Interviewer: The target is the damage-inducible protein DinB from Thermaceae: MNDSILEALLDSYARNNAILLNLLQALPEGGLDAQVLEGSPSIAQQYAHMQQTRLFWLGQVAPEFATGMNQLFRQAGEEWVAERETACIEQALNQSAHAVCEAVRDRLHTGQAMQGPHASYDHPILLLQHLLWHEGYHVGQIKLALKATGYSMPEEVEEKAIWSQWRTEVW

The starting design is a 63-residue minibinder: STVELTPSERRMVKLMAAEATEALVGLIVIFVSIEFGGPLGFSDDTKESVRELALQTIRERDA

Predicted complex (target, then binder):
């Protein structure tokens, strides 16, 4: 793969990560607690889960890149609670996104297989694309949870947080 | 293993393993419910089935 295509793909994941950060910053007060229904995954749990999923697949196929990572689920007695501090969530997302990108870069440069004891990717870019798609899937659920609580995100806020990361529009 | 543990060491290992197993199973249930349950997550019955499978899987790895 030539370096300019690789850098564009890595940049696309960084833009995806920026969407998650922008959306987190745009949440209304109490937004991290929003659920589609009582007992459904909260927005905080979905953020923690997206970061946990990054680390899970890294741990399978590129474990040296998954060490020393912040955790967004913490045990509190008999329960696991999702992190609620915006700054901590942002730090963990940036840390894990960097780790994903460095793993992909390394495996492409070394030619080492993206493979672990129980999982593999045919190409390192498939890890990148899998995580990008998975996080877009959860962004859809996050927006649904906000809507279920009666919050209507202004179109200009959504455009700036999400869509302008991908394209520039001229009207 | 060729290493013999004292009775106190054995009791501590068992206690810590039980606590770690309970914690791990809880985290598995959360992960799987969010990953596969969609925007609503899993029902309580499905979460219990996940818990039972996780415990069974862990027990089989110890065999």
């Amino acid at each position: 793969m030539n370096d300019s295509i690789l850098e564009a793909l890595l940049d696309s994941y960084a833009r995806n990560n920026a969407i998650l950060l922008n959306l987190l910053q745009a949440l209304p007060e109490g937004g991290l607690d929003a659920q589609v229904l009582e007992g459904s995954p909260s927005i905080a749990q979905q953020y923690a889960h997206m970061q946990q999923t990054r680390l899970f697949w890294l741990g399978q196929v590129a474990p040296e890149f998954a060490t020393g990572m912040n955790q967004l689920f913490r045990q509190a007695g008999e329960e696991w609670v999702a992190e609620r501090e915006t700054a901590c969530i942002e730090q963990a997302l940036n840390q894990s996104a960097h780790a994903v990108c460095e793993a992909v870069r390394d495996r492409l440069h070394t030619g080492q297989a993206m493979q672990g004891p129980h999982a593999s990717y045919d190409h390192p870019i498939l890890l990148l694309q899998h995580l990008l798609w998975h996080e877009g899937y959860h962004v859809g659920q996050i927006k649904l949870a906000l809507k279920a609580t009666g919050y209507s995100m202004p179109e200009e806020v959504e455009e700036k947080a999400i869509w302008s990361q991908w394209r520039t529009e001229v009207w | 293993s060729t290493v013999e543990l004292t009775p106190s060491e054995r009791r501590m290992v068992k206690l810590m393993a039980a606590e770690a197993t309970e914690a791990l199973v809880g985290l598995i249930v959360i992960f799987v419910s969010i990953e596969f349950g969609g925007p609503l997550g899993f029902s309580d019955d499905t979460k219990e089935s996940v818990r039972e499978l996780a415990l069974q899987t862990i027990r089989e790895r110890d065999a």

How does it sit on the target?

Designer: Mainly through its second helix. Binder Ala23, Leu27 and Ile30 gather around target Trp80, with Ala23 making a backbone hydrogen bond and the other two also reaching Phe73. Binder Phe31 and Ile34 flank target His49, while binder Glu35 hydrogen-bonds to His49 and His134. In the following loop, binder Pro39 rests on target Gln141 and Leu144, and binder Leu40 on target Val36 and Leu37. All structures and binding outcomes here are a model's predictions, not measurements.

Interviewer: What does Leu40Val do to the binder?

Designer: It is predicted to diminish binding sharply. Leucine lies against target Val36 and Leu37 and makes a backbone hydrogen bond to Ser40, whereas the valine candidate has no reliable placement. The shorter, beta-branched side chain may fall short of that hydrophobic patch.

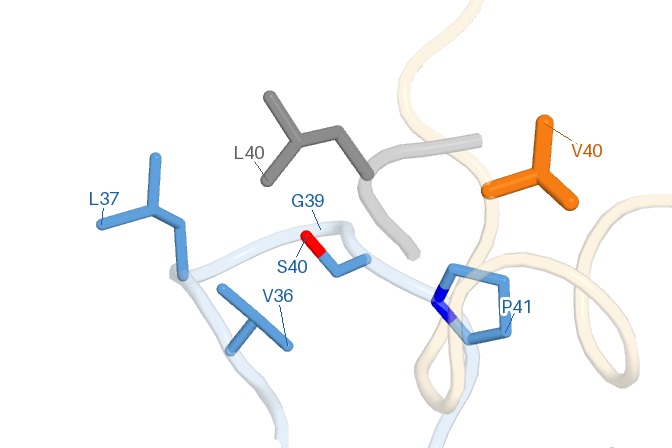
Leu40Val overlaid on the earlier pose near target Val36, Leu37 and Ser40, with the old side chain gray, the new one orange and target residues blue. Here and below, any dashes link polar atoms that lie close in one sampled model; the discussion ignores those that don't recur across predictions.

Interviewer: And Ile30Val, in the second helix?

Designer: Predicted binding stays about the same, and the starting design remains the running best. Valine, one carbon smaller, keeps target Phe73 but loses Trp80, suggesting that this particular contact is dispensable.

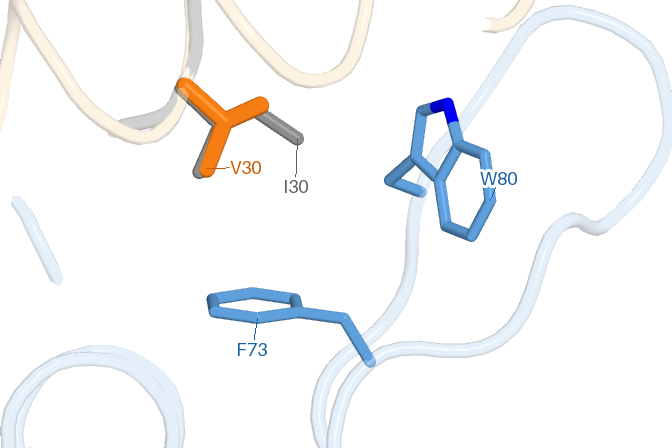
Ile30Val beside target Phe73 and Trp80.

Interviewer: How does Pro7Arg/Pro39Thr/Gln56Glu fare?

Designer: This candidate is predicted to diminish binding, and its placement is uncertain. Of the original residues, only Pro39 has steady contacts, with target Gln141 and Leu144. Losing its rigid ring may loosen the loop, though the other substitutions could contribute.

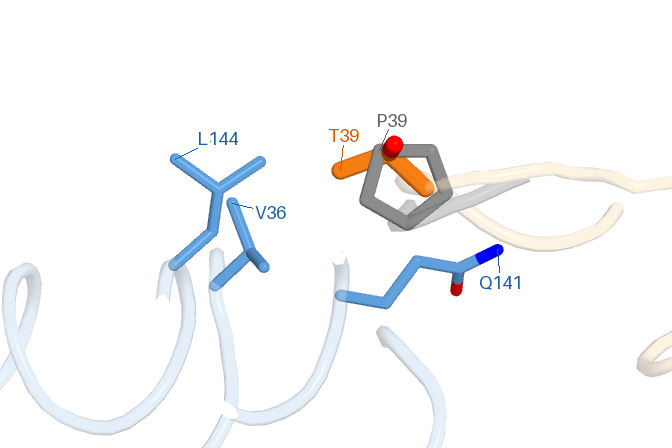
Pro39Thr with target Val36, Gln141 and Leu144.

Interviewer: What about Leu40His?

Designer: Predicted binding diminishes steeply, with no dependable pose. Histidine is flatter and more polar than leucine, probably a poor match for target Val36 and Leu37. Taken with valine, it suggests that both reach and hydrophobicity matter here.

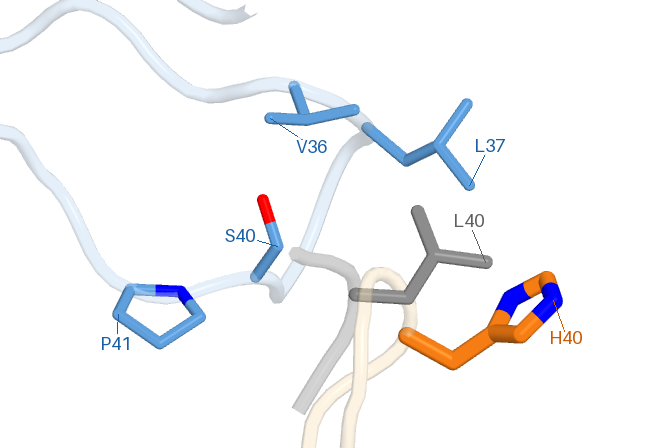
Leu40His among target Val36, Leu37, Ser40 and Pro41.

Interviewer: And the combination Ile34Leu/Pro39Thr/Leu40Val?

Designer: It is predicted to diminish binding greatly. The original residues cover target Pro41, Gln45 and His49 plus both patches under the binder loop, and the new contacts cannot be established. Leu40Val could account for the loss alone, so we learn little about its companions.

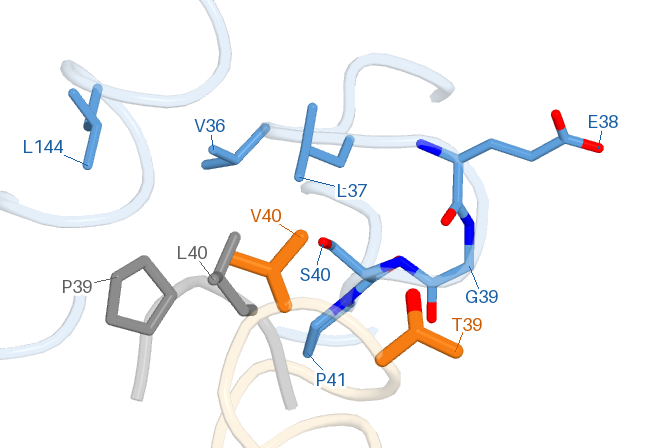
Leu40Val and Pro39Thr superimposed on the earlier pose, near target Val36, Leu37 and Leu144.

Interviewer: What happens with Glu35Arg?

Designer: Binding is expected to diminish drastically. Glutamate's carboxylate can accept hydrogen bonds from target His49 and His134. Arginine is longer, positive and a donor, so it probably cannot take over that role, and no clear pose emerges.

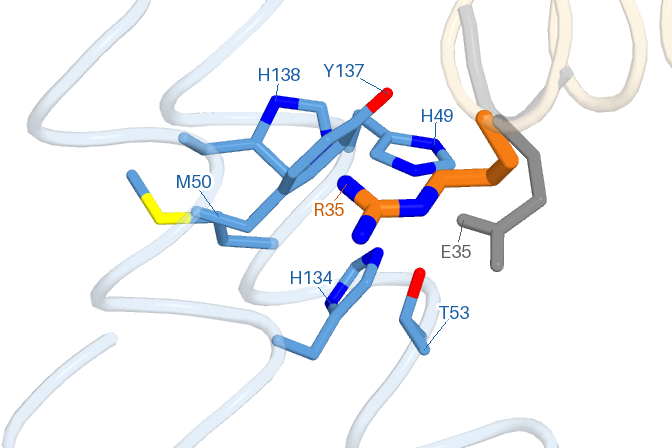
Glu35Arg on the earlier pose, with target His49, His134 and His138.

Interviewer: And Leu27Thr?

Designer: That substitution is predicted to diminish binding. Leucine meets the aromatic rings of target Phe73 and Trp80. Threonine is shorter, polar and less comfortable in a helix, so it likely covers them poorly, although its own position is unresolved.

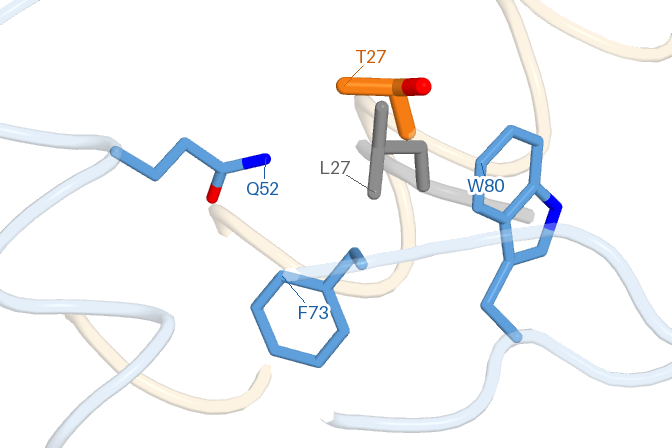
Leu27Thr near target Gln52, Phe73 and Trp80.

Interviewer: What comes of Glu35Asp/Gly38Leu/Leu40Lys?

Designer: Much diminished binding is predicted, without a trustworthy pose. Aspartate keeps the charge but may not reach both target histidines, and lysine brings charge to a hydrophobic patch. Leucine also replaces a loop glycine that only grazes target Pro41, Tyr137 and Gln141. These effects cannot be separated.

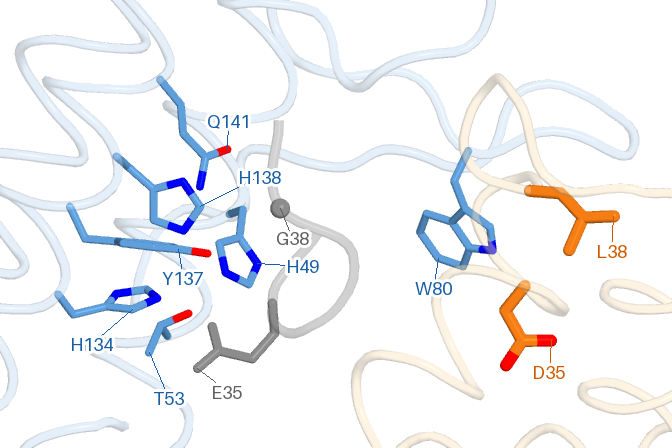
Glu35Asp and Gly38Leu overlaid on the earlier pose, by target His49, His134, Tyr137 and Gln141.

Interviewer: How about Met16Gln/Ile30Val/Ile34Leu?

Designer: Together they are predicted to diminish binding severely, and the contacts don't explain why. Binder Met16, in the first helix, has no steady partner, Ile30Val is tolerated alone, and Ile34Leu keeps a hydrophobic side chain at the position facing target His49. The candidate has no reliable pose to inspect.

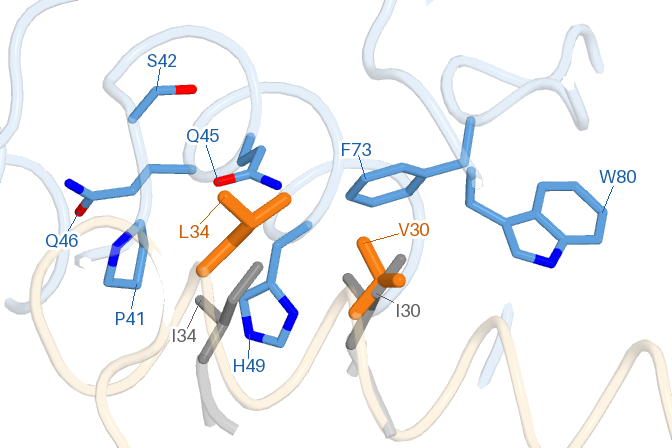
Ile34Leu and Ile30Val on the earlier pose, with target Pro41, His49, Phe73 and Trp80.

Interviewer: And Leu27Met/Glu35Val/Gly38Gln?

Designer: Predicted binding diminishes heavily, and the placement is unclear. Valine's side chain cannot make glutamate's hydrogen bonds to target His49 and His134. That is a plausible cause, but methionine at the aromatic patch and glutamine in the loop may matter too.

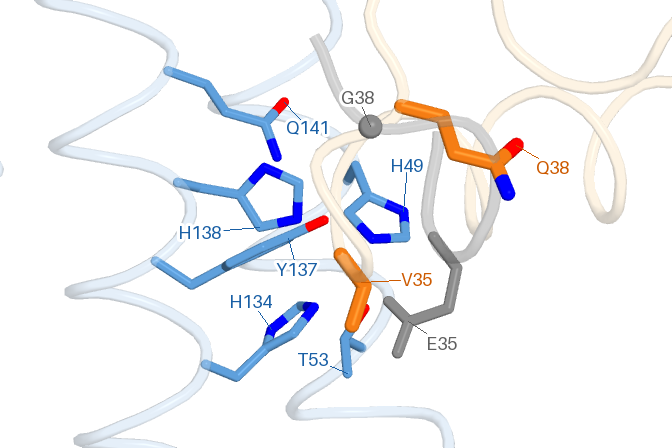
Glu35Val and Gly38Gln superimposed on the earlier pose, near target His49, His134 and Tyr137.

Interviewer: What does Ala23Asn/Gly38Asn/Leu40His give?

Designer: It is predicted to diminish binding strongly, again without a settled pose. Asparagine puts a larger, polar group where alanine nestles against target Trp80. However, Leu40His does comparable damage alone, so neither asparagine can be judged.

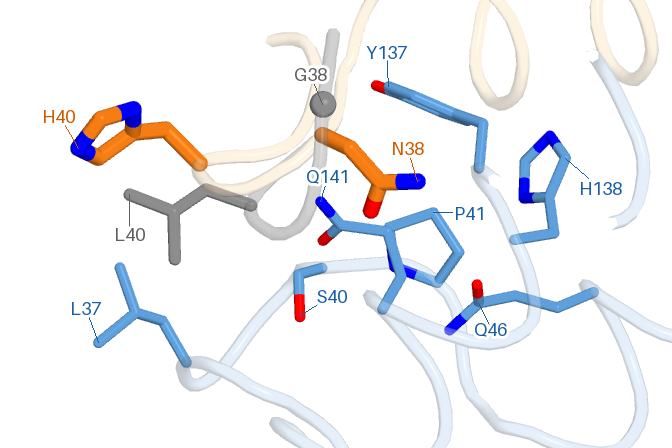
Leu40His and Gly38Asn with target Leu37, Ser40, Tyr137 and Gln141.

Interviewer: And Gly38Tyr?

Designer: This is predicted to boost binding greatly, and it becomes the running best. Where glycine hardly reaches the surface, tyrosine lies against target Tyr137 and Gln141. The first helix also engages, with binder Met12 on target Trp57 and binder Leu15 on Phe56 and Trp57. The added burial apparently outweighs losing binder Ala23's backbone hydrogen bond and Pro39's contacts.

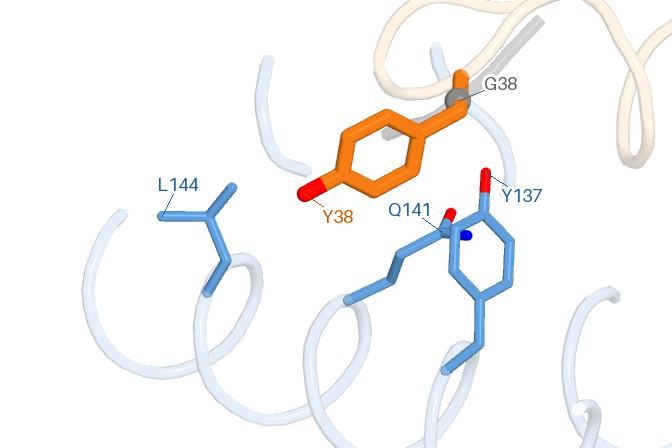
Gly38Tyr beside target Tyr137, Gln141 and Leu144.

Interviewer: On that background, what about Leu24Glu/Ile30Leu/Tyr38Gly?

Designer: A further boost to binding is predicted, and all three substitutions carry into the running best. Binder Glu24 leans on target Trp80, which leucine only brushed, perhaps using the nonpolar stem of its side chain. Binder Leu30 keeps Phe73 and Trp80.

Restoring glycine gives up the tyrosine's packing, but binder Ala23 regains its hydrogen bond and Pro39 its contact with target Gln141. In the first helix, Met12 adds target Phe56 while Ala18 loses target His118. So that helix can engage without the tyrosine, though no single substitution can take the credit.

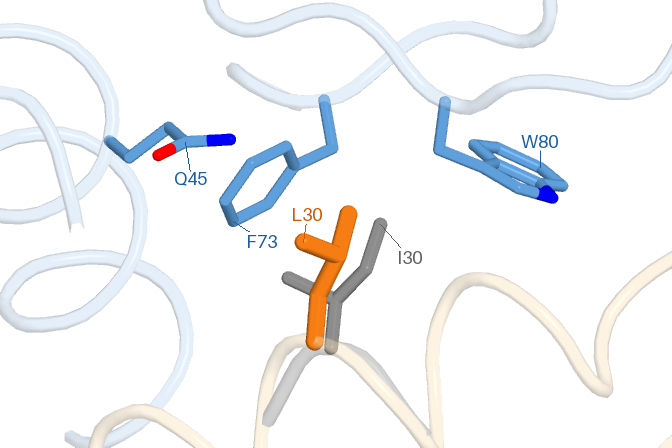
Ile30Leu with target Gln45, Phe73 and Trp80.

Interviewer: How does Met16Val/Phe31Ser/Ile34Trp compare?

Designer: It is predicted to diminish binding sharply. Binder Phe31 covers target His49, Gln52 and Thr53, whereas serine offers only a hydrogen bond to Gln52. Binder Trp34 keeps isoleucine's partners and adds target Phe73, while binder Leu30 loses both Phe73 and Trp80. Binder Val16 still meets target Phe56. Lost aromatic coverage and crowding by tryptophan are both plausible causes.

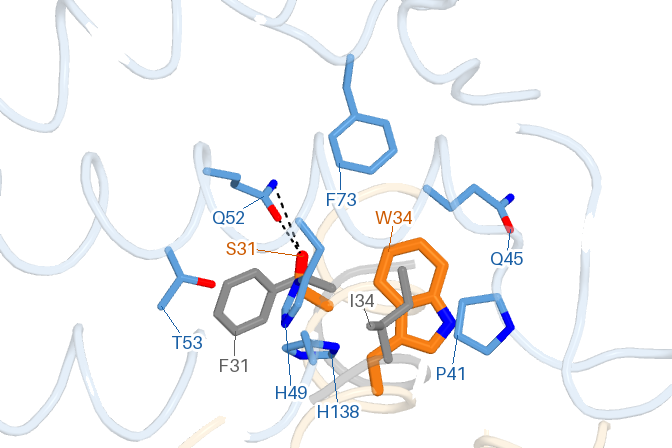
Ile34Trp and Phe31Ser among target His49, Gln52, Thr53 and Phe73.

Interviewer: And Ile34Leu by itself?

Designer: Predicted binding is essentially unchanged, so the running best keeps isoleucine. Leucine holds target Pro41, Gln45 and His49 and adds Gln46, to no evident benefit. A similarly sized hydrophobic residue seems acceptable, at least on this background.

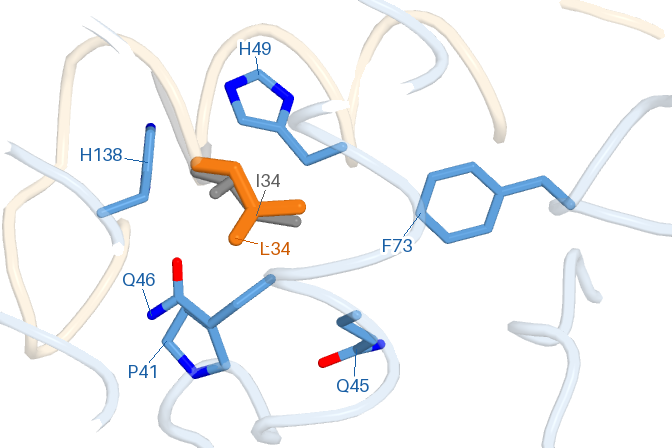
Ile34Leu near target Pro41, Gln45, Gln46 and His49.

Interviewer: What about Gly26Ala/Ile34Thr/Pro39Met?

Designer: Binding is predicted to diminish by a wide margin. Binder Thr34 keeps target Pro41 and His49 but loses Gln45. Binder Met39 retains proline's partners and adds a backbone hydrogen bond to target Ser40, while binder Ala26 skims target Glu78 as well as Trp80. A smaller, polar residue at 34 or a looser loop could be responsible, but neither is isolated.

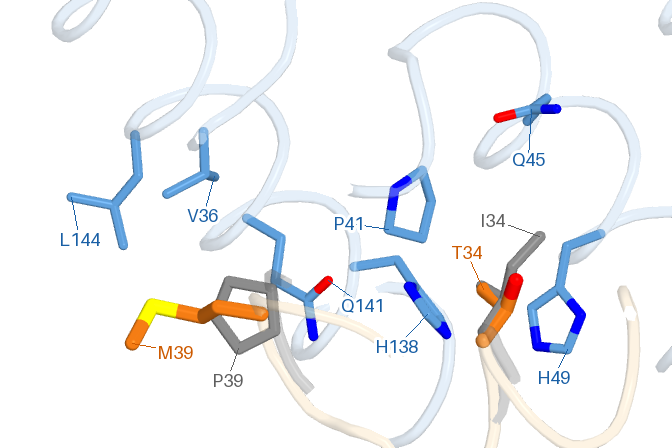
Pro39Met and Ile34Thr with target Pro41, Gln45, His49, Gln141 and Leu144.

Interviewer: Which design comes out best overall?

Designer: The one from Leu24Glu/Ile30Leu/Tyr38Gly: STVELTPSERRMVKLMAAEATEAEVGLIVLFVSIEFGGPLGFSDDTKESVRELALQTIRERDA

Because position 38 returns to glycine, it differs from the start only by Leu24Glu/Ile30Leu. Its predicted binding is far stronger, and its interface is modelled with confidence.

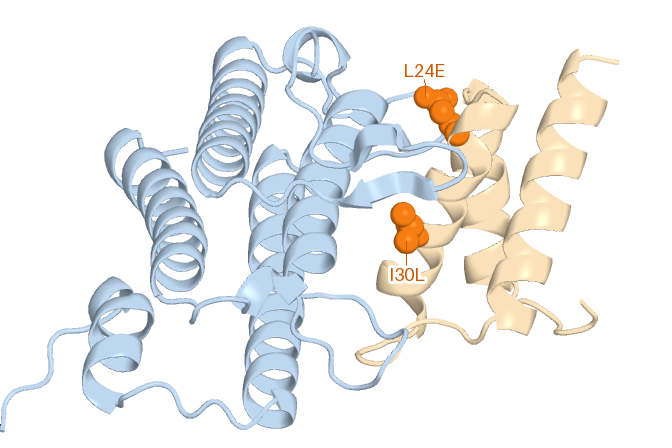
The whole final complex, with the target pale blue, the binder pale orange and side chains that differ from the start as orange spheres.

Interviewer: So what does this target want from a binder?

Designer: The predictions favor a largely hydrophobic helical face with a polar anchor, binder Glu35, bonded to target His49 and His134. Beside it they favor aromatic Phe31 and isoleucine or leucine at 34. Target Phe73 and Trp80 suit leucines at binder positions 27 and 30, with Ala23 and Glu24 also meeting the tryptophan. Binder Met12, Leu15 and Met16 extend the nonpolar surface across target Phe56, Trp57 and His118.

In the binder loop, they favor Leu40 against target Val36 and Leu37, Pro39 against Gln141 and Leu144, and glycine or tyrosine at 38, depending on the background. The clearest things to avoid are a reversed charge at 35, a shorter or polar residue at 40, and a small polar one at 27. Shrinking 31, changing the size of 34 or replacing Pro39 also looks risky, though that evidence comes only from combined substitutions.